# Mutating a nanobody against a Microvirga VbhA domain protein

The target is an antitoxin VbhA domain-containing protein from Microvirga, possibly just one domain of it, and the binder is a 126-residue nanobody.

Target sequence: MTYSRDTTAISEITGQAVNTWSEEWQHECEARAVLKMSKEERDRFFNGKKDADGKTIDRGVISIRGLKSAEQIRTTVERMQVARG

Starting design: QVQLVETGGGLVQPGGSLRLSCTASGFTFDDYDLNWVRQAPGKGLEWLSGIYAGFHLRYYADSVKGRFTISRDNAKNTLYLQMNSLQPDDTAVYFCAKKVYYEDDDDDDDESFYYWGQGTQVTVSS

The predicted pose of the binder on its target:
């Protein structure tokens, strides 16, 4: 439903206007957040974490959203890193 | 049915504090990423903070980092946003949001959308 909103911002990745209610903008905001994570935080974000007994502490994006969605996040993060130089 | 209801908005003076609540129903609360977003008058949607499924990992937009704290109480199915040191440019409608990929949709893999609450107005006025 949110795509009907016409507010825009400039993508850090493409330099073009993007609708701020769009999935593209959400993914860009998420990628920006992932870039601020430490290596350990990023690993837990994608892969989750289990305790010594094998009980799940964190489920991670791969488990919750699936591998395809997790790869899209990684790609967006890489594109943002490239755009920043 | 997935429902999100935001409460706790209001009028506050600069430097003040508010705590927003988002009560959820219709899904297993701790299995999903939950977010706070806001839209100020005449501006686009700003993604403020998120809390990731099954974990304490949290992110914050630079504009609110250090002043806002996201948390959740899975027993009460409630997401919180503690807002401190509020300034006039924090004036906005605040929404909690849940993104749906494949949950109880009609199986459209290419479709994603957000469940939104009705929003709660926060006005910071000197």

None of these binders has been made or tested; all structures and outcomes are computed. Numbering is sequential along each chain, with no antibody scheme applied.

The starting design uses its framework as well as its three CDR loops. Framework residues Q39, L45 and W116 gather around target W21. In CDR1, D31 and D33 form salt bridges with target R59 and R65, respectively. CDR2 covers target A33, F45 and I64, while CDR3 reaches the target helix carrying E23, Q26 and H27.

Each trial mutates the parent sequence, meaning the best design so far.

## Trial 1: F55->G

For F55->G in CDR2, the model expects binding to hold. The phenylalanine rests against target D58, which glycine only grazes. Binder H56 gains contact with target I57, possibly making up for the missing ring.

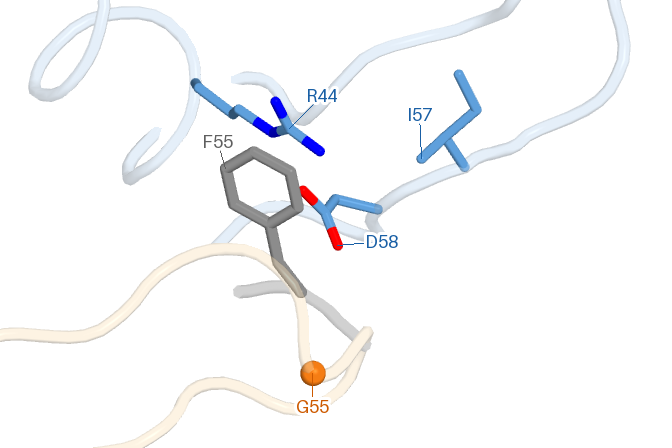
F55->G, with the old side chain in gray, the new residue in orange, and target R44, I57 and D58 in blue. The close-ups each come from a single predicted structure, whose polar contacts are dashed; the text follows the consensus of the predictions, so the two can differ.

## Trial 2: S112->K

Relative to the parent sequence, S112->K in CDR3 makes the predicted interaction neither stronger nor weaker. Serine's hydrogen bond to target E23 goes, and lysine finds no lasting partner, but binder F113 settles against that glutamate.

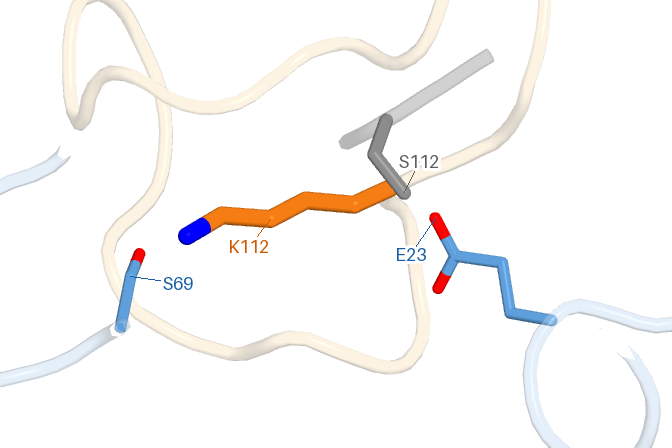
S112->K beside target E23 and S69.

## Trial 3: Y101->M

Following Y101->M in CDR3, the nanobody is predicted to bind about as strongly as before. Methionine gives up tyrosine's contact with target R65, and binder Y52 picks it up. Binder F55 and S112 lose their respective contacts with target D58 and E23.

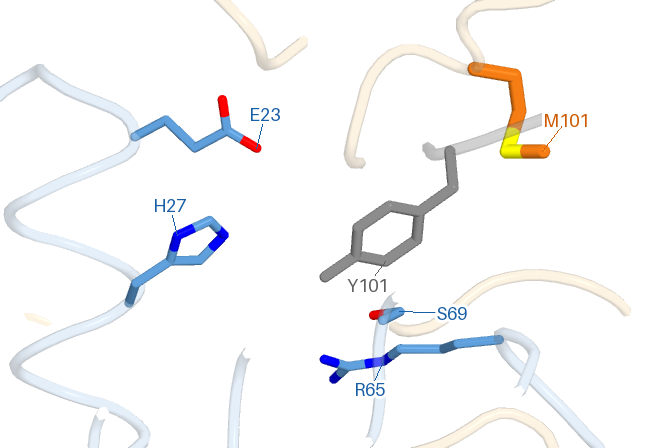
Y101->M with target E23, H27, R65 and S69.

## Trial 4: A53->M

With A53->M in CDR2, modelled binding holds steady. Alanine sits against target I64, whereas the longer methionine meets target D58 and R59 in a shifted pose. Binder H56 gains target I57 while binder F55 leaves target D58, apparently an even trade.

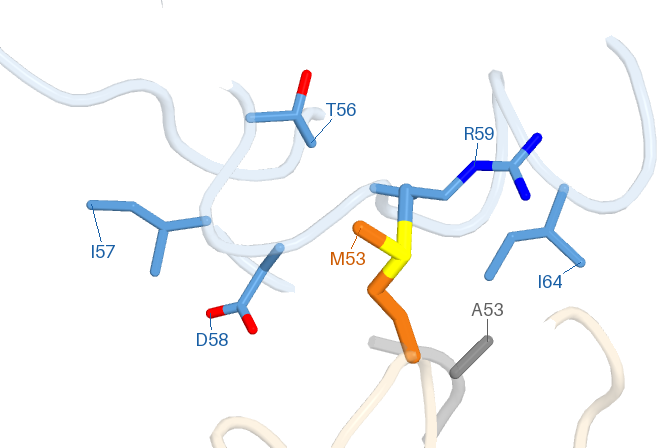
A53->M among target T56, I57, D58, R59 and I64.

## Trial 5: Y114->T

For Y114->T in CDR3, the model expects binding to rise. Tyrosine simply leans on target Q26. Threonine keeps that contact, hydrogen-bonds to target E23 and Q26, and also bonds to E23 through its backbone. A short hydroxyl side chain seems to suit this polar helix face better than a large ring.

Elsewhere, binder S112 gains a hydrogen bond to target H27, and framework V93 and W116 meet target Y3 and Q26, respectively. This variant replaces the starting design as the parent sequence.

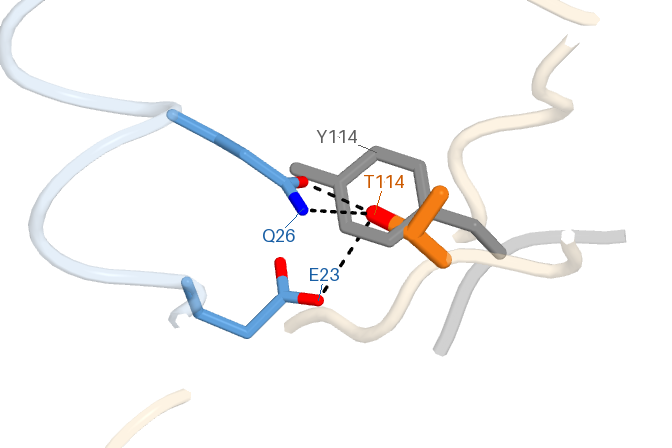
Y114->T next to target E23 and Q26.

## Trial 6: F55->G

Against the new parent sequence, F55->G leaves the predicted interaction about the same. The ring here lies against target F45, D58 and G60, while glycine just brushes target I57 and D58. The ring's packing appears to bring little net benefit.

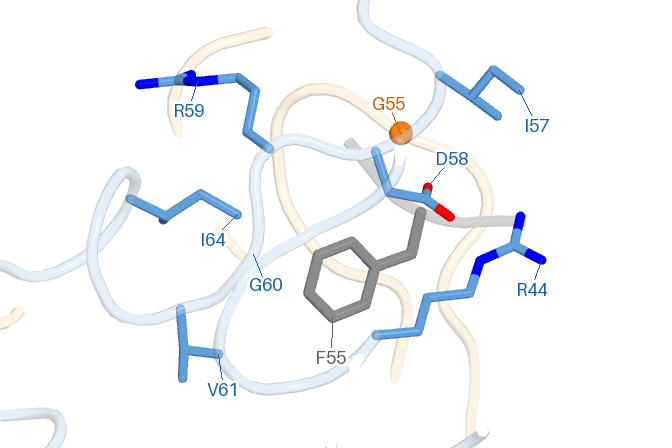
F55->G with target R44, I57, D58, R59, G60, V61 and I64.

## Trial 7: S112->E

Following S112->E, the nanobody is expected to bind more weakly. Serine's hydrogen bonds to target E23 and H27 vanish, and glutamate forms nothing stable, plausibly because E23 repels it. The pose shifts, bringing binder R38 near the like-charged target R5. Framework hydrogen bonds also break, from Q39 to target S4 and T7 and from L45 to target T20.

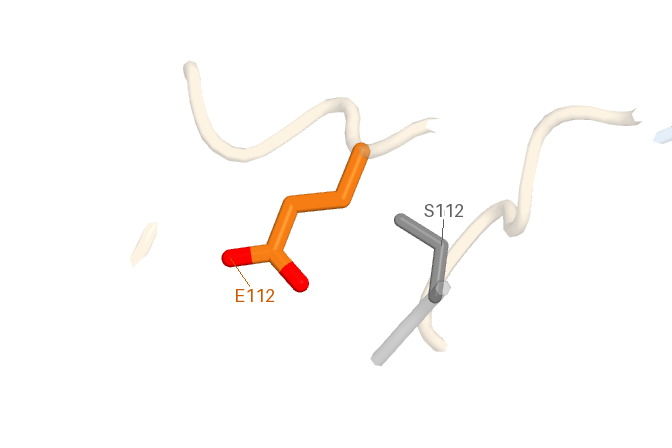
S112->E, with the old binder laid onto the new pose and no target residue near enough to draw.

## Trial 8: F113->T

With F113->T in CDR3, computed binding is essentially unchanged. Either residue only skims target E23, so the ring seems dispensable. Binder F55 gains contact with target I64, and binder S112 loses its bond to target H27.

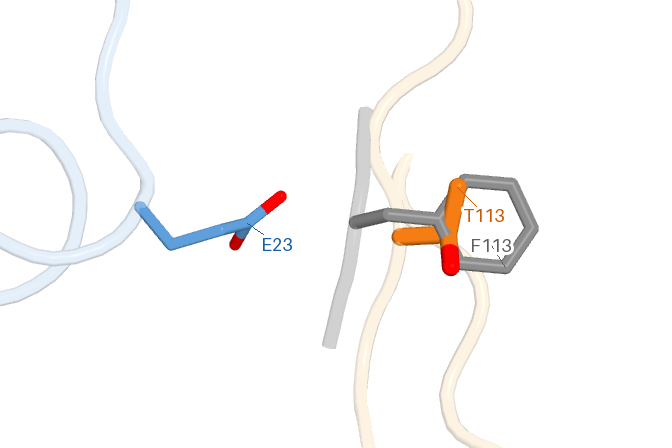
F113->T near target E23.

## Trial 9: D110->K

For D110->K in CDR3, the model expects binding to stay level. Aspartate has no consistent partner, whereas lysine hydrogen-bonds to the backbone of target I64 and pairs its own backbone with that of target R65. Losing the bond from binder S112 to target H27 may cancel these gains.

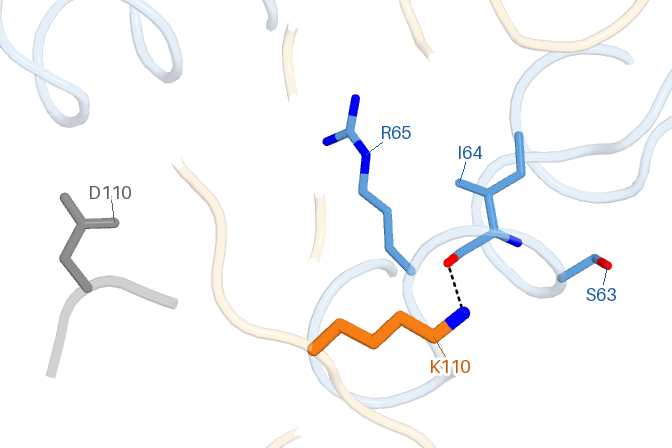
D110->K with target S63, I64 and R65, the old binder laid onto the new pose.

## Trial 10: D30->G

Relative to the parent sequence, D30->G in CDR1 makes the predicted interaction weaker. Neither residue keeps in touch with the target, so local contacts do not explain this. The losses lie elsewhere, between binder S112 and target H27, the binder T114 backbone and target E23, and binder W116 and target Q26.

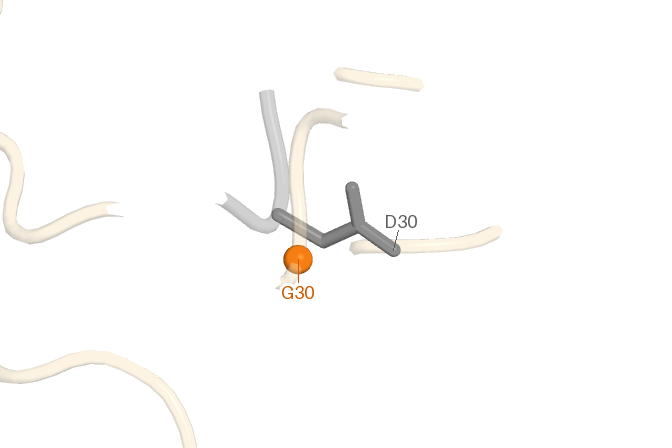
D30->G, with no target residue close enough to draw.

## Trial 11: F55->S

Following F55->S, the nanobody is predicted to bind more strongly. The ring's contacts with target F45, D58 and G60 give way to a hydrogen bond with D58, while binder W116 slips off target Q26. Since glycine here makes little difference, the gain probably comes from serine's hydroxyl and not merely its small size. S55 joins T114 in the parent sequence.

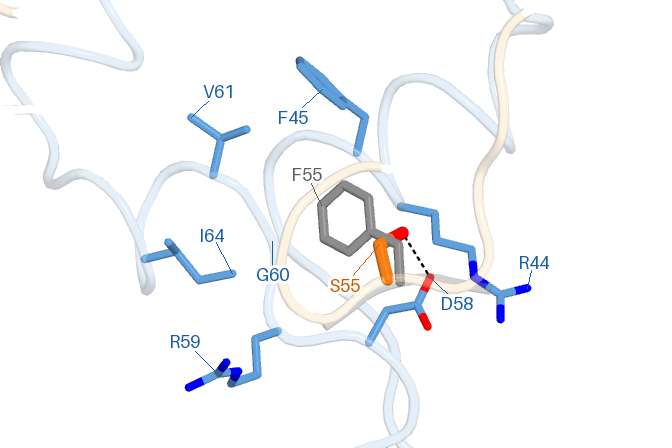
F55->S with target R44, F45, D58, R59, G60, V61 and I64.

## Trial 12: T114->Y

With T114->Y, modelled binding weakens sharply. The restored tyrosine rests on target Q26 but lacks threonine's side-chain and backbone hydrogen bonds to target E23. Binder K99 also loses its packing against target Q26, and binder S112 its bond to target H27, suggesting that the ring disturbs the surrounding polar network.

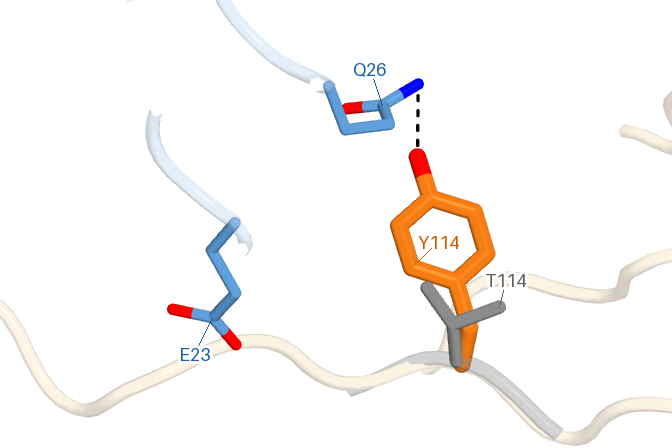
T114->Y beside target E23 and Q26.

## Trial 13: D110->A

For D110->A, the model expects binding to rise. Where aspartate makes no lasting contact, alanine nestles against target K68 and S69. A methyl group may fit this helix without the cost of stripping water from a charged group, an advantage lysine would not share. A110 is carried into the parent sequence.

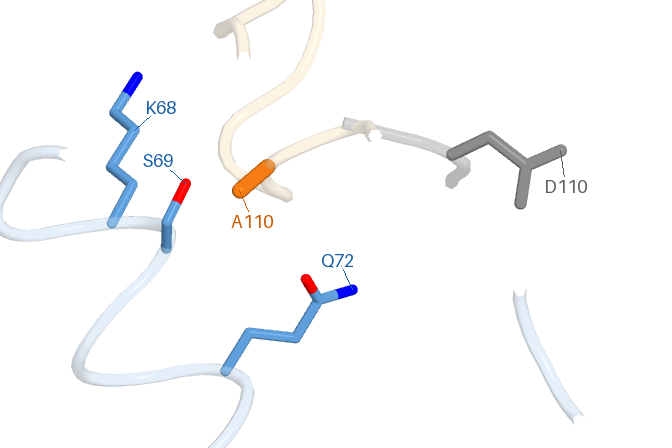
D110->A with target K68, S69 and Q72, the old binder laid onto the new pose.

## Trial 14: S112->G

Compared with the parent sequence, S112->G makes the predicted interaction much weaker. Removing the hydroxyl removes the hydrogen bonds to target E23 and H27. Binder K99 loses its bond to target Q26, and binder A110 leaves target K68 and S69. Serine may matter more now than when lysine was tolerated, because the starting design lacks both the bond to target H27 and the alanine contacts.

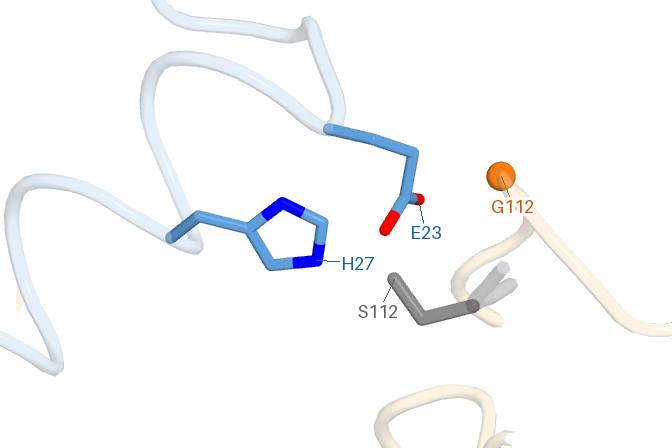
S112->G next to target E23 and H27.

## Trial 15: G54->W

Following G54->W in CDR2, the nanobody is expected to bind far more weakly. Glycine hydrogen-bonds to target R59 backbone to backbone, while tryptophan merely lies against it. That close approach probably depends on glycine's size or flexibility. Binder Q39 also loses its bond to target T7, and binder Y52 its contact with target M37.

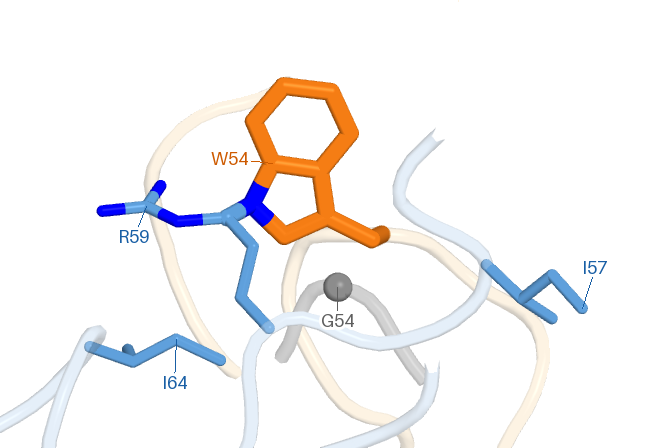
G54->W with target I57, R59 and I64.

## Trial 16: Y101->R

With Y101->R, computed binding drops steeply. Tyrosine lies along target R65 and hydrogen-bonds to it, but arginine hardly reaches it, and the salt bridge from binder D31 to target R59 disappears. Uncharged methionine is tolerated here, albeit in the starting design, so repulsion between positive charges is a plausible cause.

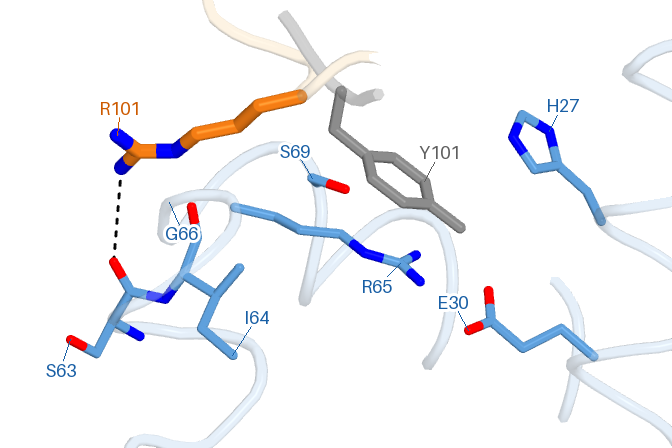
Y101->R with target H27, E30, S63, I64, R65, G66 and S69.

## Trial 17: Y59->R

For Y59->R in CDR2, the model expects a large fall in binding. Tyrosine covers target A33, whereas arginine moves onto target M37, which binder Y52 no longer touches. Binder W47 and L57 also lose target Q26 and E41, respectively. This largely nonpolar spot seems to suit a ring better than a flexible, charged chain.

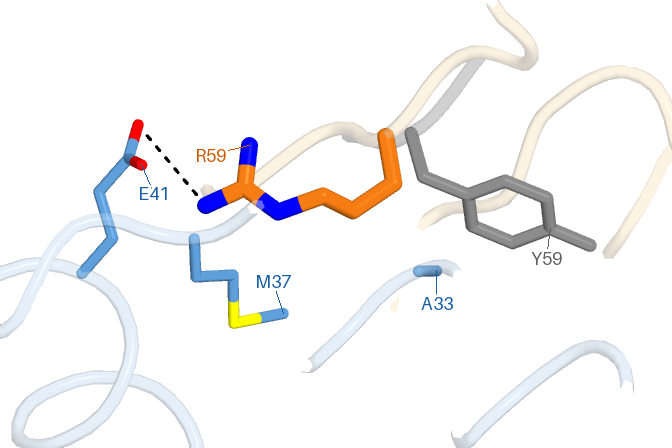
Y59->R beside target A33, M37 and E41.

## What this target wants from a binder

The best design combines Y114->T, F55->S and D110->A. It is predicted to bind far better than the starting design, with a confidently modelled interface.

Final design: QVQLVETGGGLVQPGGSLRLSCTASGFTFDDYDLNWVRQAPGKGLEWLSGIYAGSHLRYYADSVKGRFTISRDNAKNTLYLQMNSLQPDDTAVYFCAKKVYYEDDDDDDAESFTYWGQGTQVTVSS

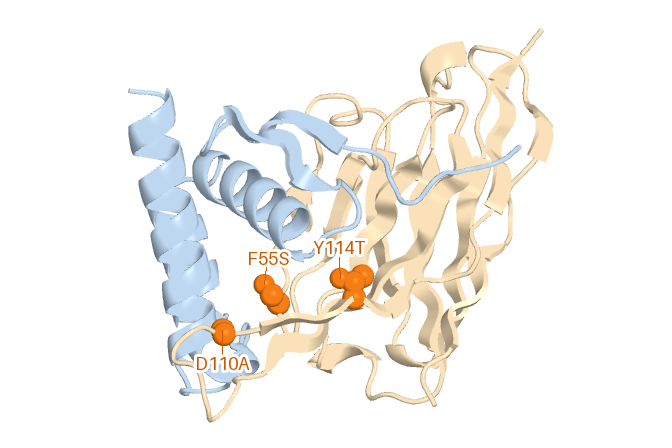
The whole final complex, with the target in pale blue, the binder in pale orange, and side chains that differ from the start as orange spheres.

The predictions favor short hydroxyl side chains facing the target's acidic residues: binder T114 at target E23, binder S112 at target E23 and H27, and binder S55 at target D58. Against target K68 and S69, they prefer a small, uncharged alanine at binder position 110.

They also favor keeping binder G54 for its backbone bond to target R59, the ring of binder Y59 over target A33, and an uncharged residue such as binder Y101 beside target R65. Binder D30 is worth keeping too, though its role is unclear. The framework around target W21 and the CDR1 salt bridges complete the modelled interface, but no trial mutates those residues.

On the binder, the predictions argue against bulky rings at 54 and 114, arginine at 59 and 101, and glutamate or glycine at 112. New contacts alone are not enough: methionine at 53 and lysine at 110 both make them, yet others are lost and predicted binding stays about where it was.